# Fitting a nanobody to a helical regulator surface

How can a binder cover exposed leucines and alanines while accommodating the charged side chains among them? Burying hydrocarbon is generally favorable, but taking a charge out of water is costly unless it finds a partner. That is the problem posed by the helices and loops of this site on a DNA-binding transcriptional regulator from Robiginitomaculaceae, whose sequence here may represent a single domain. All structures and binding effects below come from computation, not measurement.

Target sequence: MTDISLNELCDALSRIDETEAMRSVLIDLCTPAELRVLSERWRVAQMLAEGEKSYREISAETGVSTTTIGRVSRFLKDEPHGGYRLLLDARALETKI

Starting nanobody: QVQLVETGGGLVQAGGSLRLSCVASGGTVSDYNMGWFRQAPGKERDFVAGILKILDTTYYQDSVKGRFTISRDNAKNTVYLQMNSLKPEDTAVYYCKAFKRDKKNIGKIYEVWGRGTLVTVSS

Predicted starting complex, target first:
Amino acid sequence: MTDISLNELCDALSRIDETEAMRSVLIDLCTPAELRVLSERWRVAQMLAEGEKSYREISAETGVSTTTIGRVSRFLKDEPHGGYRLLLDARALETKI
Amino acid sequence: QVQLVETGGGLVQAGGSLRLSCVASGGTVSDYNMGWFRQAPGKERDFVAGILKILDTTYYQDSVKGRFTISRDNAKNTVYLQMNSLKPEDTAVYYCKAFKRDKKNIGKIYEVWGRGTLVTVSS
């Protein structure tokens, strides 16, 4: 049941390739608190991938707990699903250098 | 250390097709994110197409979507770029790139480039 529902949602989202359309969908699907959490996790993943800041520095800048930052870091490093790596590597793919 | 060698470039008439090959040695192509870039005379090197390690997810520059296809053949340790409906503006040296992130320091990217192969599209 839960996996089937997630697959249907993923199928719908995967058809969106325009930022403002995706924004509209996420705003309708999520509460403001849910959007904040998702945005925070993605921001943390990007800051970790830059490799320039400690967990404490990232926490100070974002307000995200070091516990949450540690969880994002484990997902980046261990790649249990590869989702963060997929997004980060897609962006890095276009870099000339 | 992985090394990349591109082949398959040449002279082709507009509307024609070419398939470029990027053969990897000293490493396994499936461990890397792979990309094709091109550099026209007097221009900077531009992204053309890429295939990610994760799920073989592909990305294309808008100007080549529908005409170019990137693929990976792990058995041959090779990445291909199939180029159809070629135009004179596709004329460039095409380069293969491989990159991966360090396991411990994911901000550190290791990347390798091939020497390039020339594609000339005549009108």
């Amino acid at each position: 049941m839960t996996d089937i529902s997630l697959n249907e949602l993923c199928d719908a989202l995967s058809r969106i390739d325009e930022t403002e359309a995706m924004r509209s969908v996420l705003i309708d699907l999520c509460t403001p608190a849910e959007l904040r959490v998702l945005s925070e996790r993605w921001r943390v993943a990007q800051m970790l991938a830059e490799g320039e800041k400690s967990y404490r520095e990232i926490s100070a800048e974002t307000g995200v707990s070091t516990t949450t930052i540690g969880r994002v870091s484990r997902f980046l490093k261990d790649e249990p699903h590869g989702g963060y790596r997929l997004l980060l590597d897609a962006r890095a793919l276009e870099t000339k250098i | 250390q992985v090394q990349l060698v591109e082949t398959g470039g040449g002279l082709v008439q507009a509307g024609g097709s070419l398939r470029l090959s990027c053969v990897a040695s000293g490493g396994t192509v499936s461990d890397y994110n792979m990309g094709w870039f091109r550099q026209a005379p007097g221009k900077e090197r531009d992204f053309v197409a890429g295939i990610l390690k994760i799920l073989d997810t592909t990305y294309y520059q808008d100007s080549v979507k529908g005409r170019f296809t990137i693929s990976r053949d792990n058995a041959k340790n090779t990445v291909y770029l199939q180029m159809n409906s070629l135009k004179p503006e596709d004329t460039a040296v095409y380069y293969c790139k491989a990159f991966k992130r360090d396991k411990k320091n994911i901000g550190k990217i290791y990347e390798v480039w091939g020497r390039g192969t020339l594609v000339t599209v005549s009108s």

Numbering runs sequentially along each chain, with no antibody scheme. Every change is in the binder, and each mutant is built from and compared with the working design, the best so far.

Initially, binder L52, Y59 and F99 gather around target L93, while binder N33 and R101 pair with target D89. CDR3, the third binding loop, reaches target L48, A49 and L76, and the framework meets the target's tail.

## Mutant 1: L52F, N105L, I106M, I109L

What follows from an aromatic ring in CDR2 and three changes in CDR3?

Prediction: The combination is predicted to be strongly deleterious. Binder L52 originally nestles among target L86, D89, A90 and L93, and I106 meets target L48, A49 and L76. Binder N105 and I109 are peripheral. The mutant has no reliable docked arrangement; phenylalanine may crowd the helix, but no single change can be blamed.

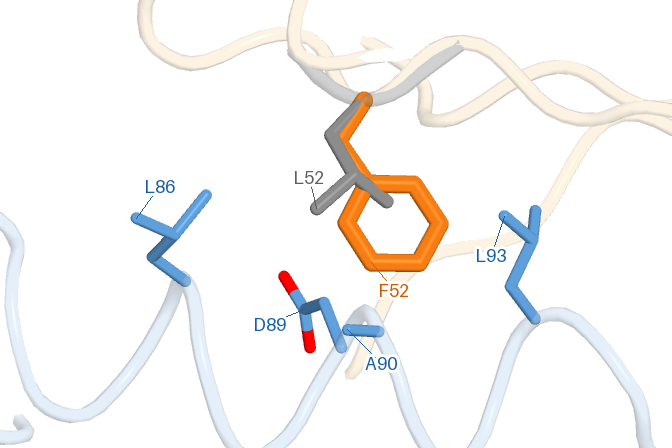
L52F is overlaid on the earlier pose near target L86, D89, A90 and L93, with the old side chain gray, the new one orange and target residues blue. In every panel, a dashed line is a polar contact in that particular model; some don't hold up in repeat predictions, and the text doesn't count them.

## Mutant 2: G35E, F99N

How do polar replacements in CDR1 and CDR3 fare?

Prediction: Predicted binding is much weaker, and the model cannot settle on a placement. Binder F99 covers target D89, A92 and L93, while G35 just reaches that leucine. Asparagine gives up the hydrophobic ring, and glutamate may put a charge where there is little water.

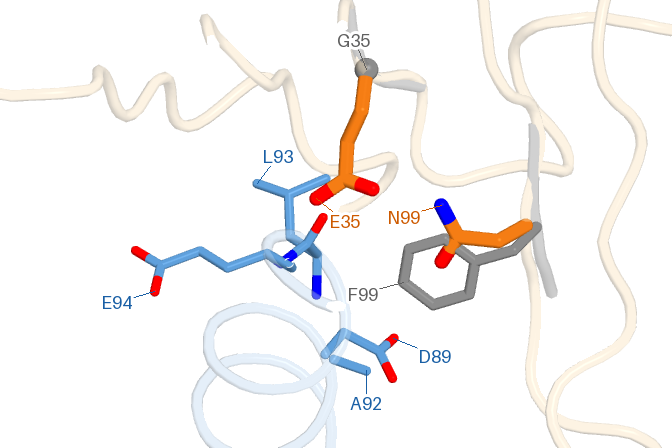
F99N and G35E are superimposed on the earlier pose beside target D89, A92, L93 and E94.

## Mutant 3: L52R, I54T

Can CDR2 take arginine and threonine?

Prediction: The predicted effect is strongly negative. In the working design, binder L52 and I54 share target L86, with I54 also meeting target G82 and R85. Arginine could in principle pair with target D89, but no dependable complex emerges. Losing the nonpolar fit over the helix is a plausible cause.

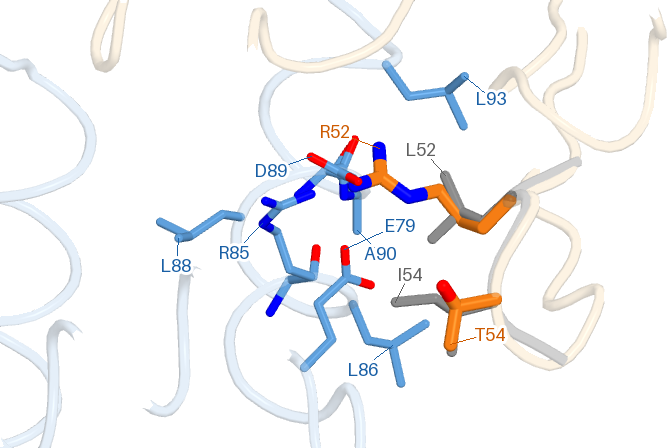
L52R and I54T appear on the earlier pose with target R85, L86, D89, L93 and neighbors.

## Mutant 4: I106T, I109L

What happens when two CDR3 isoleucines become threonine and leucine?

Prediction: The pair is predicted to be harmful. Binder T106 hydrogen-bonds to the backbone of target L48 and contacts L76 and K77, but loses isoleucine's packing against L48 and A49. Binder position 109 still only grazes target A92. The new bond probably fails to repay the lost hydrophobic contact.

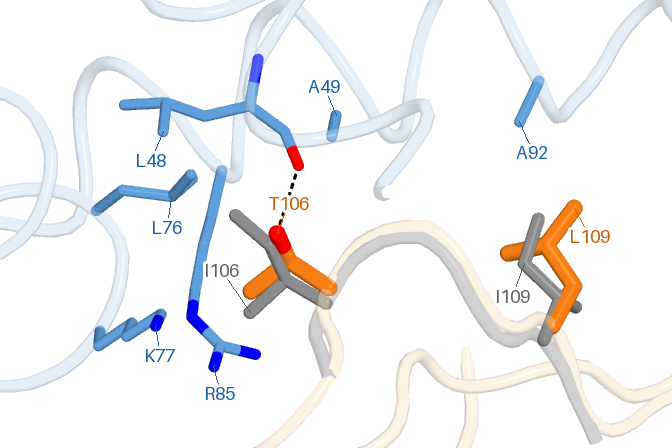
I106T and I109L are shown with target L48, A49, L76, K77, R85 and A92.

## Mutant 5: N33T, I51M, L52K, R101G

What is the effect of these changes across all three loops?

Prediction: They are predicted to be very damaging, leaving the binder's position uncertain. Target D89 loses both its hydrogen-bond partner, binder N33, and its salt-bridge partner, binder R101. Lysine also brings charge to the leucine-rich surroundings of binder position 52. Binder I51 has only marginal contact, so its role is unclear.

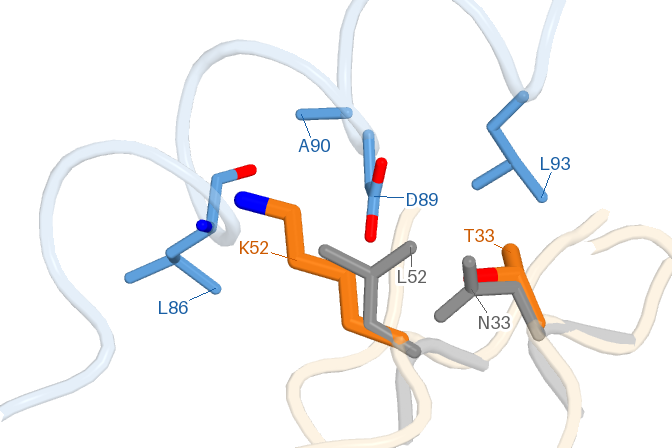
L52K and N33T are laid over the earlier pose near target L86, D89, A90 and L93.

## Mutant 6: G50S, L52I

How do two chemically modest CDR2 changes compare with the working design?

Prediction: Predicted binding is far weaker, with no trustworthy pose. Binder G50 lies at the edge of target L93, where serine adds bulk and a hydroxyl. Isoleucine keeps the hydrophobicity of binder L52 but branches nearer the backbone. Either could spoil a close fit, suggesting that shape matters here.

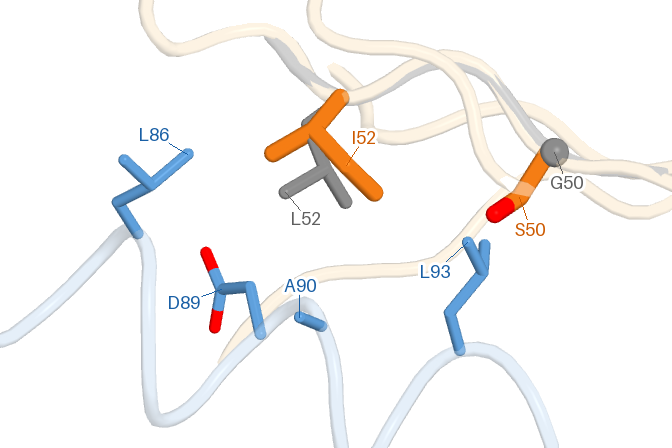
L52I and G50S are placed on the earlier pose beside target L86, D89, A90 and L93.

## Mutant 7: I51V, I54N, N105R, I106R

What comes of altering two CDR2 isoleucines and adding two arginines to CDR3?

Prediction: The set is predicted to be highly deleterious, and docking becomes ambiguous. Binder I51 and N105 make little contact to begin with. The likelier costs are asparagine replacing binder I54 against target L86, and arginine replacing binder I106 against target L48, A49 and L76, since both put polar groups on nonpolar surface.

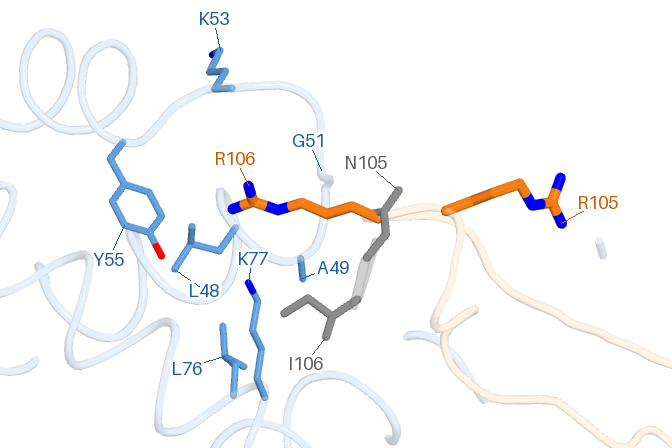
I106R and N105R are overlaid on the earlier pose with target L48, A49, G51, L76, K77 and neighbors.

## Mutant 8: N33L, G107Q

How does the design respond to leucine in CDR1 and glutamine in CDR3?

Prediction: The predicted effect is negative and large. Leucine cannot reproduce the hydrogen bond from binder N33 to target D89. Binder G107 bonds to target A49 backbone to backbone, which glutamine could in principle also do. Without a credible model of the complex, the two effects cannot be separated.

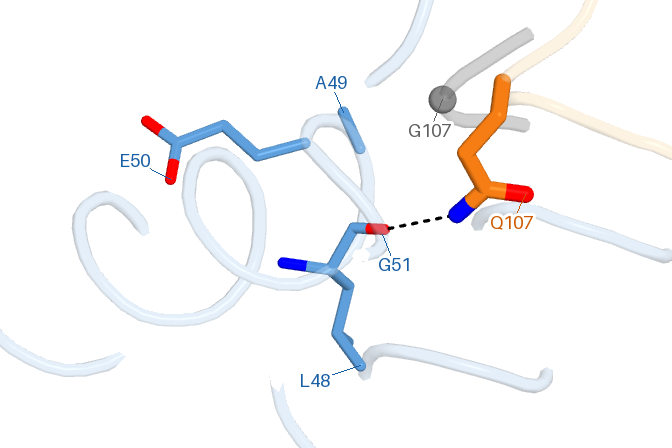
G107Q is shown beside target L48, A49, E50 and G51.

## Mutant 9: N33L, G35R, G50D, I51P

What if leucine, two charges and a proline enter CDR1 and CDR2?

Prediction: This is predicted to be severely damaging, and no clear binding mode remains. Binder position 33 again loses its bond to target D89. Binder G35, G50 and I51 all skirt target L93, so the charges may crowd that leucine, while proline may distort the binder's strand.

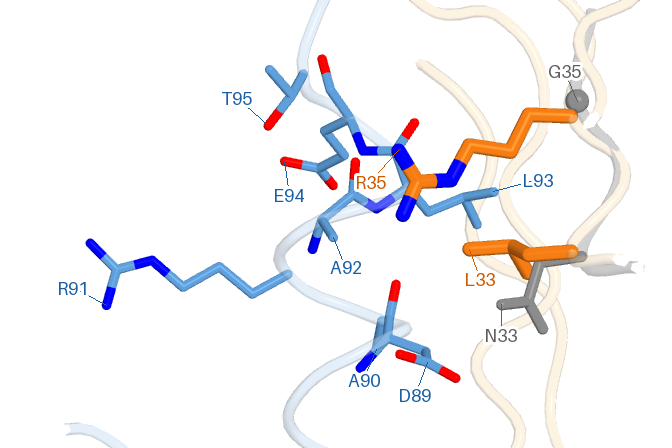
N33L and G35R are superimposed on the earlier pose along target D89 through T95.

## Mutant 10: Y59D, F99M

Can aspartate and methionine replace two aromatic residues?

Prediction: Predicted binding is substantially weaker, with the placement unresolved. Binder Y59 lies against target A90 and L93, and aspartate swaps that ring for a short, charged group. Methionine keeps binder position 99 nonpolar beside target A92 and L93, so the tyrosine loss may matter more, though this is untested.

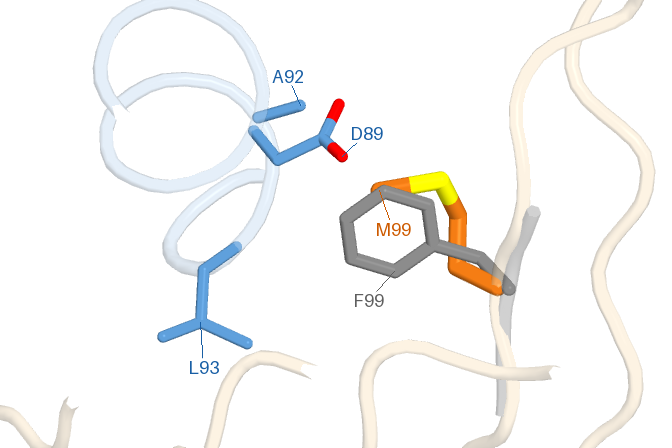
F99M is drawn on the earlier pose near target D89, A92 and L93.

## Mutant 11: I106L, G107I

What do leucine and isoleucine do at adjacent CDR3 positions?

Prediction: Together they are predicted to be deleterious. Binder I107 keeps the backbone bond to target A49 and adds contact with target E50. Binder L106, however, meets target L76 and K77 while giving up L48 and A49. The resemblance to T106 suggests that hydrophobicity needs the appropriate shape here.

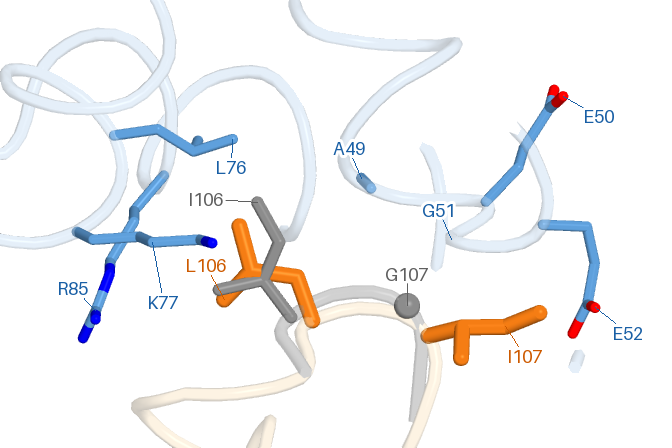
I106L and G107I appear with target A49, E50, G51, L76, K77 and neighbors.

## Mutant 12: F99Y, I109Y

How does CDR3 fare with tyrosine at both positions?

Prediction: The pair is predicted to be very harmful, yielding no convincing complex. Binder F99 sits against target D89, A92 and L93, and I109 brushes the same alanine. An added hydroxyl and a second ring may overfill that shared space.

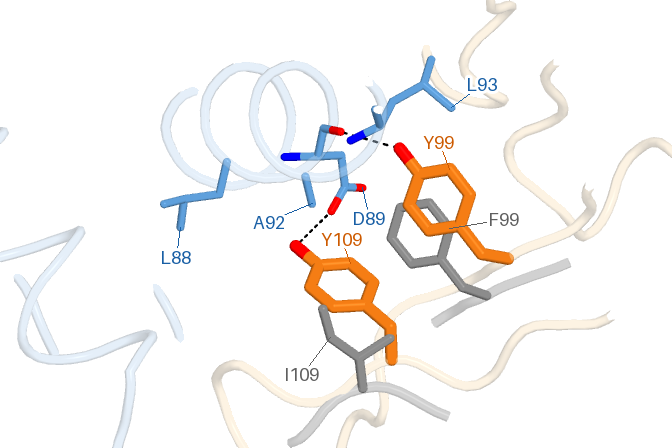
F99Y and I109Y are shown near target L88, D89, A92 and L93.

## Mutant 13: F99L, K103E

What results from a leucine and a charge reversal in CDR3?

Prediction: The combination is predicted to be beneficial. Binder L99 keeps target A92 and L93 but releases D89. Where binder K103 only skimmed target K77, E103 makes a backbone hydrogen bond with target R85.

Elsewhere, binder Y59 gains a bond to the backbone of target A90 and contact with E94. Binder N33 now meets target L93, which binder F47 and L52 leave, and L52 also leaves target D89. The smaller leucine may let the interface reseat, and glutamate may suit the basic surroundings, but neither is tested alone. Both changes enter the working design.

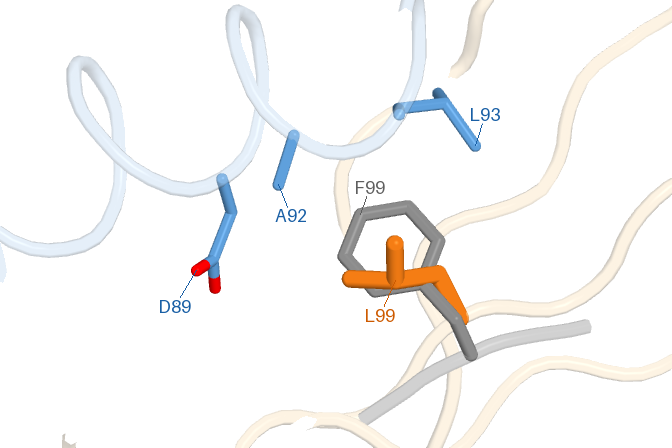
F99L is shown beside target D89, A92 and L93.

## Mutant 14: D102I, E103A

What happens when two CDR3 acids become nonpolar?

Prediction: The predicted effect is negative. Binder D102 and E103 each make a backbone hydrogen bond with target R85, whereas neither replacement holds a lasting target contact. Binder L52 regains target D89, evidently without compensating. The acids may help position the loop near the arginine.

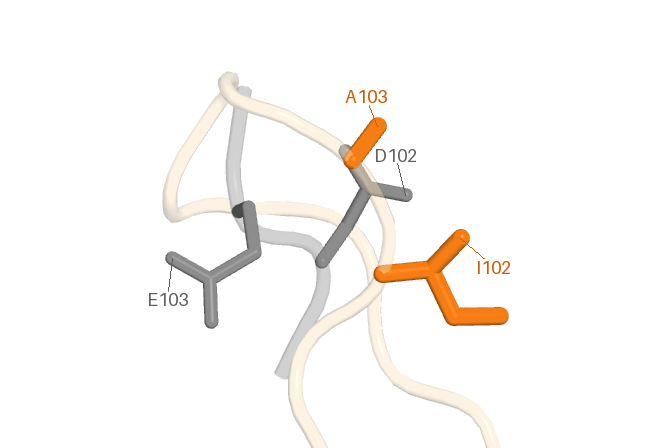
E103A and D102I are shown with the old binder laid onto the new pose and no target residue close enough to draw.

## Mutant 15: D102G, I106A

How does CDR3 respond to two smaller residues?

Prediction: Predicted binding is markedly weaker, and the pose is no longer well defined. Glycine may loosen the loop where binder D102 bonds to target R85. Alanine is probably too short to replace binder I106, which in the working design now touches target L48, L76 and K77.

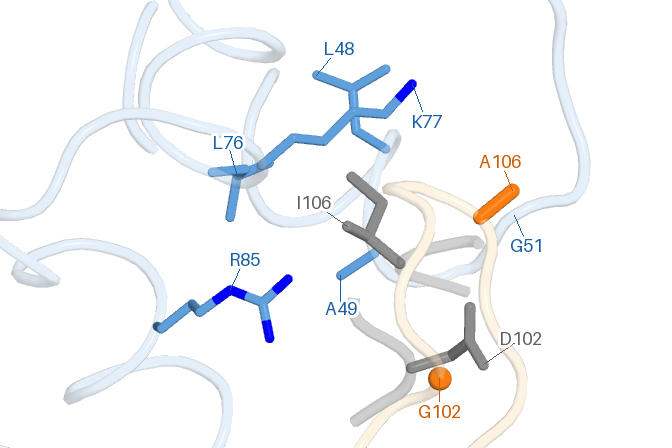
I106A and D102G are overlaid on the earlier pose with target L48, A49, G51, L76, K77 and R85.

## Mutant 16: L55Y, I106V, G107P, E111T

What follows from a CDR2 tyrosine together with valine, proline and threonine in CDR3?

Prediction: The set is predicted to be advantageous. Binder V106 contacts target A49 and L76, in place of L48, L76 and K77. Binder P107 rests against target A49, E50 and G51, which glycine only grazed. Proline may stiffen the loop while valine supplies a compact nonpolar fit.

Binder Y55 just reaches target H81, where leucine had no stable contact, and T111, like the glutamate before it, brushes target I97. Binder K97 gains a bond to the backbone of target I97, and binder W113 also meets that residue, while binder D46 loses a salt bridge to target K96. The credit cannot be divided, and all four changes are kept.

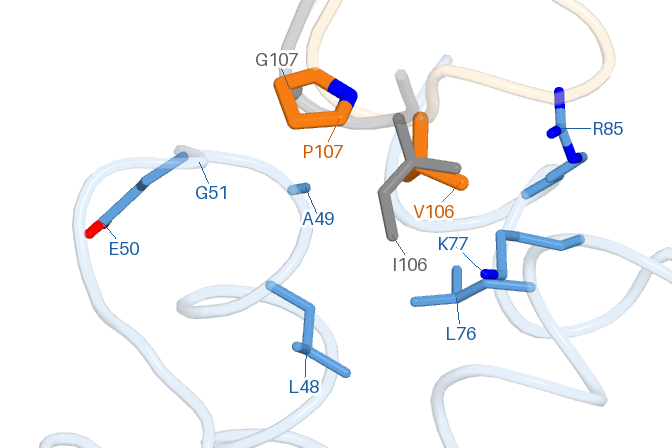
I106V and G107P are shown with target L48, A49, E50, G51, L76, K77 and R85.

## The resulting design

Mutant 16 is the best overall, carrying L55Y, F99L, K103E, I106V, G107P and E111T. Its predicted binding is much stronger than that of the start, with moderate confidence in the modelled interface.

Final nanobody: QVQLVETGGGLVQAGGSLRLSCVASGGTVSDYNMGWFRQAPGKERDFVAGILKIYDTTYYQDSVKGRFTISRDNAKNTVYLQMNSLKPEDTAVYYCKALKRDEKNVPKIYTVWGRGTLVTVSS

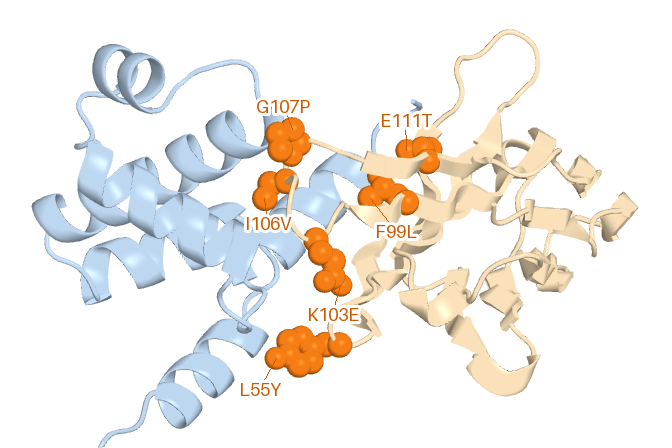
The whole final complex shows the target in pale blue, the binder in pale orange and side chains that differ from the start as orange spheres.

## What this target wants from a binder

The predictions favor close nonpolar coverage of target L86, A90, A92 and L93, supplied by binder L52, I54, Y59 and L99. They favor keeping polar partners, binder N33 and R101, for target D89, and acids at binder 102 and 103 near target R85. Around target A49 and L76, the preferred combination is compact valine and proline at binder 106 and 107.

The target's tail is held by residues the mutants leave unchanged. Binder F37, F47 and W113 provide aromatic surface, binder E44 pairs with target K96, and binder K97 bonds to the target backbone.

Because changes always come in groups, warnings about single positions are inferences. The predictions disfavor mutants that replace binder L52, add side chains at G35 or G50, strip target D89 of its partners, or put polar or very small residues at binder 106.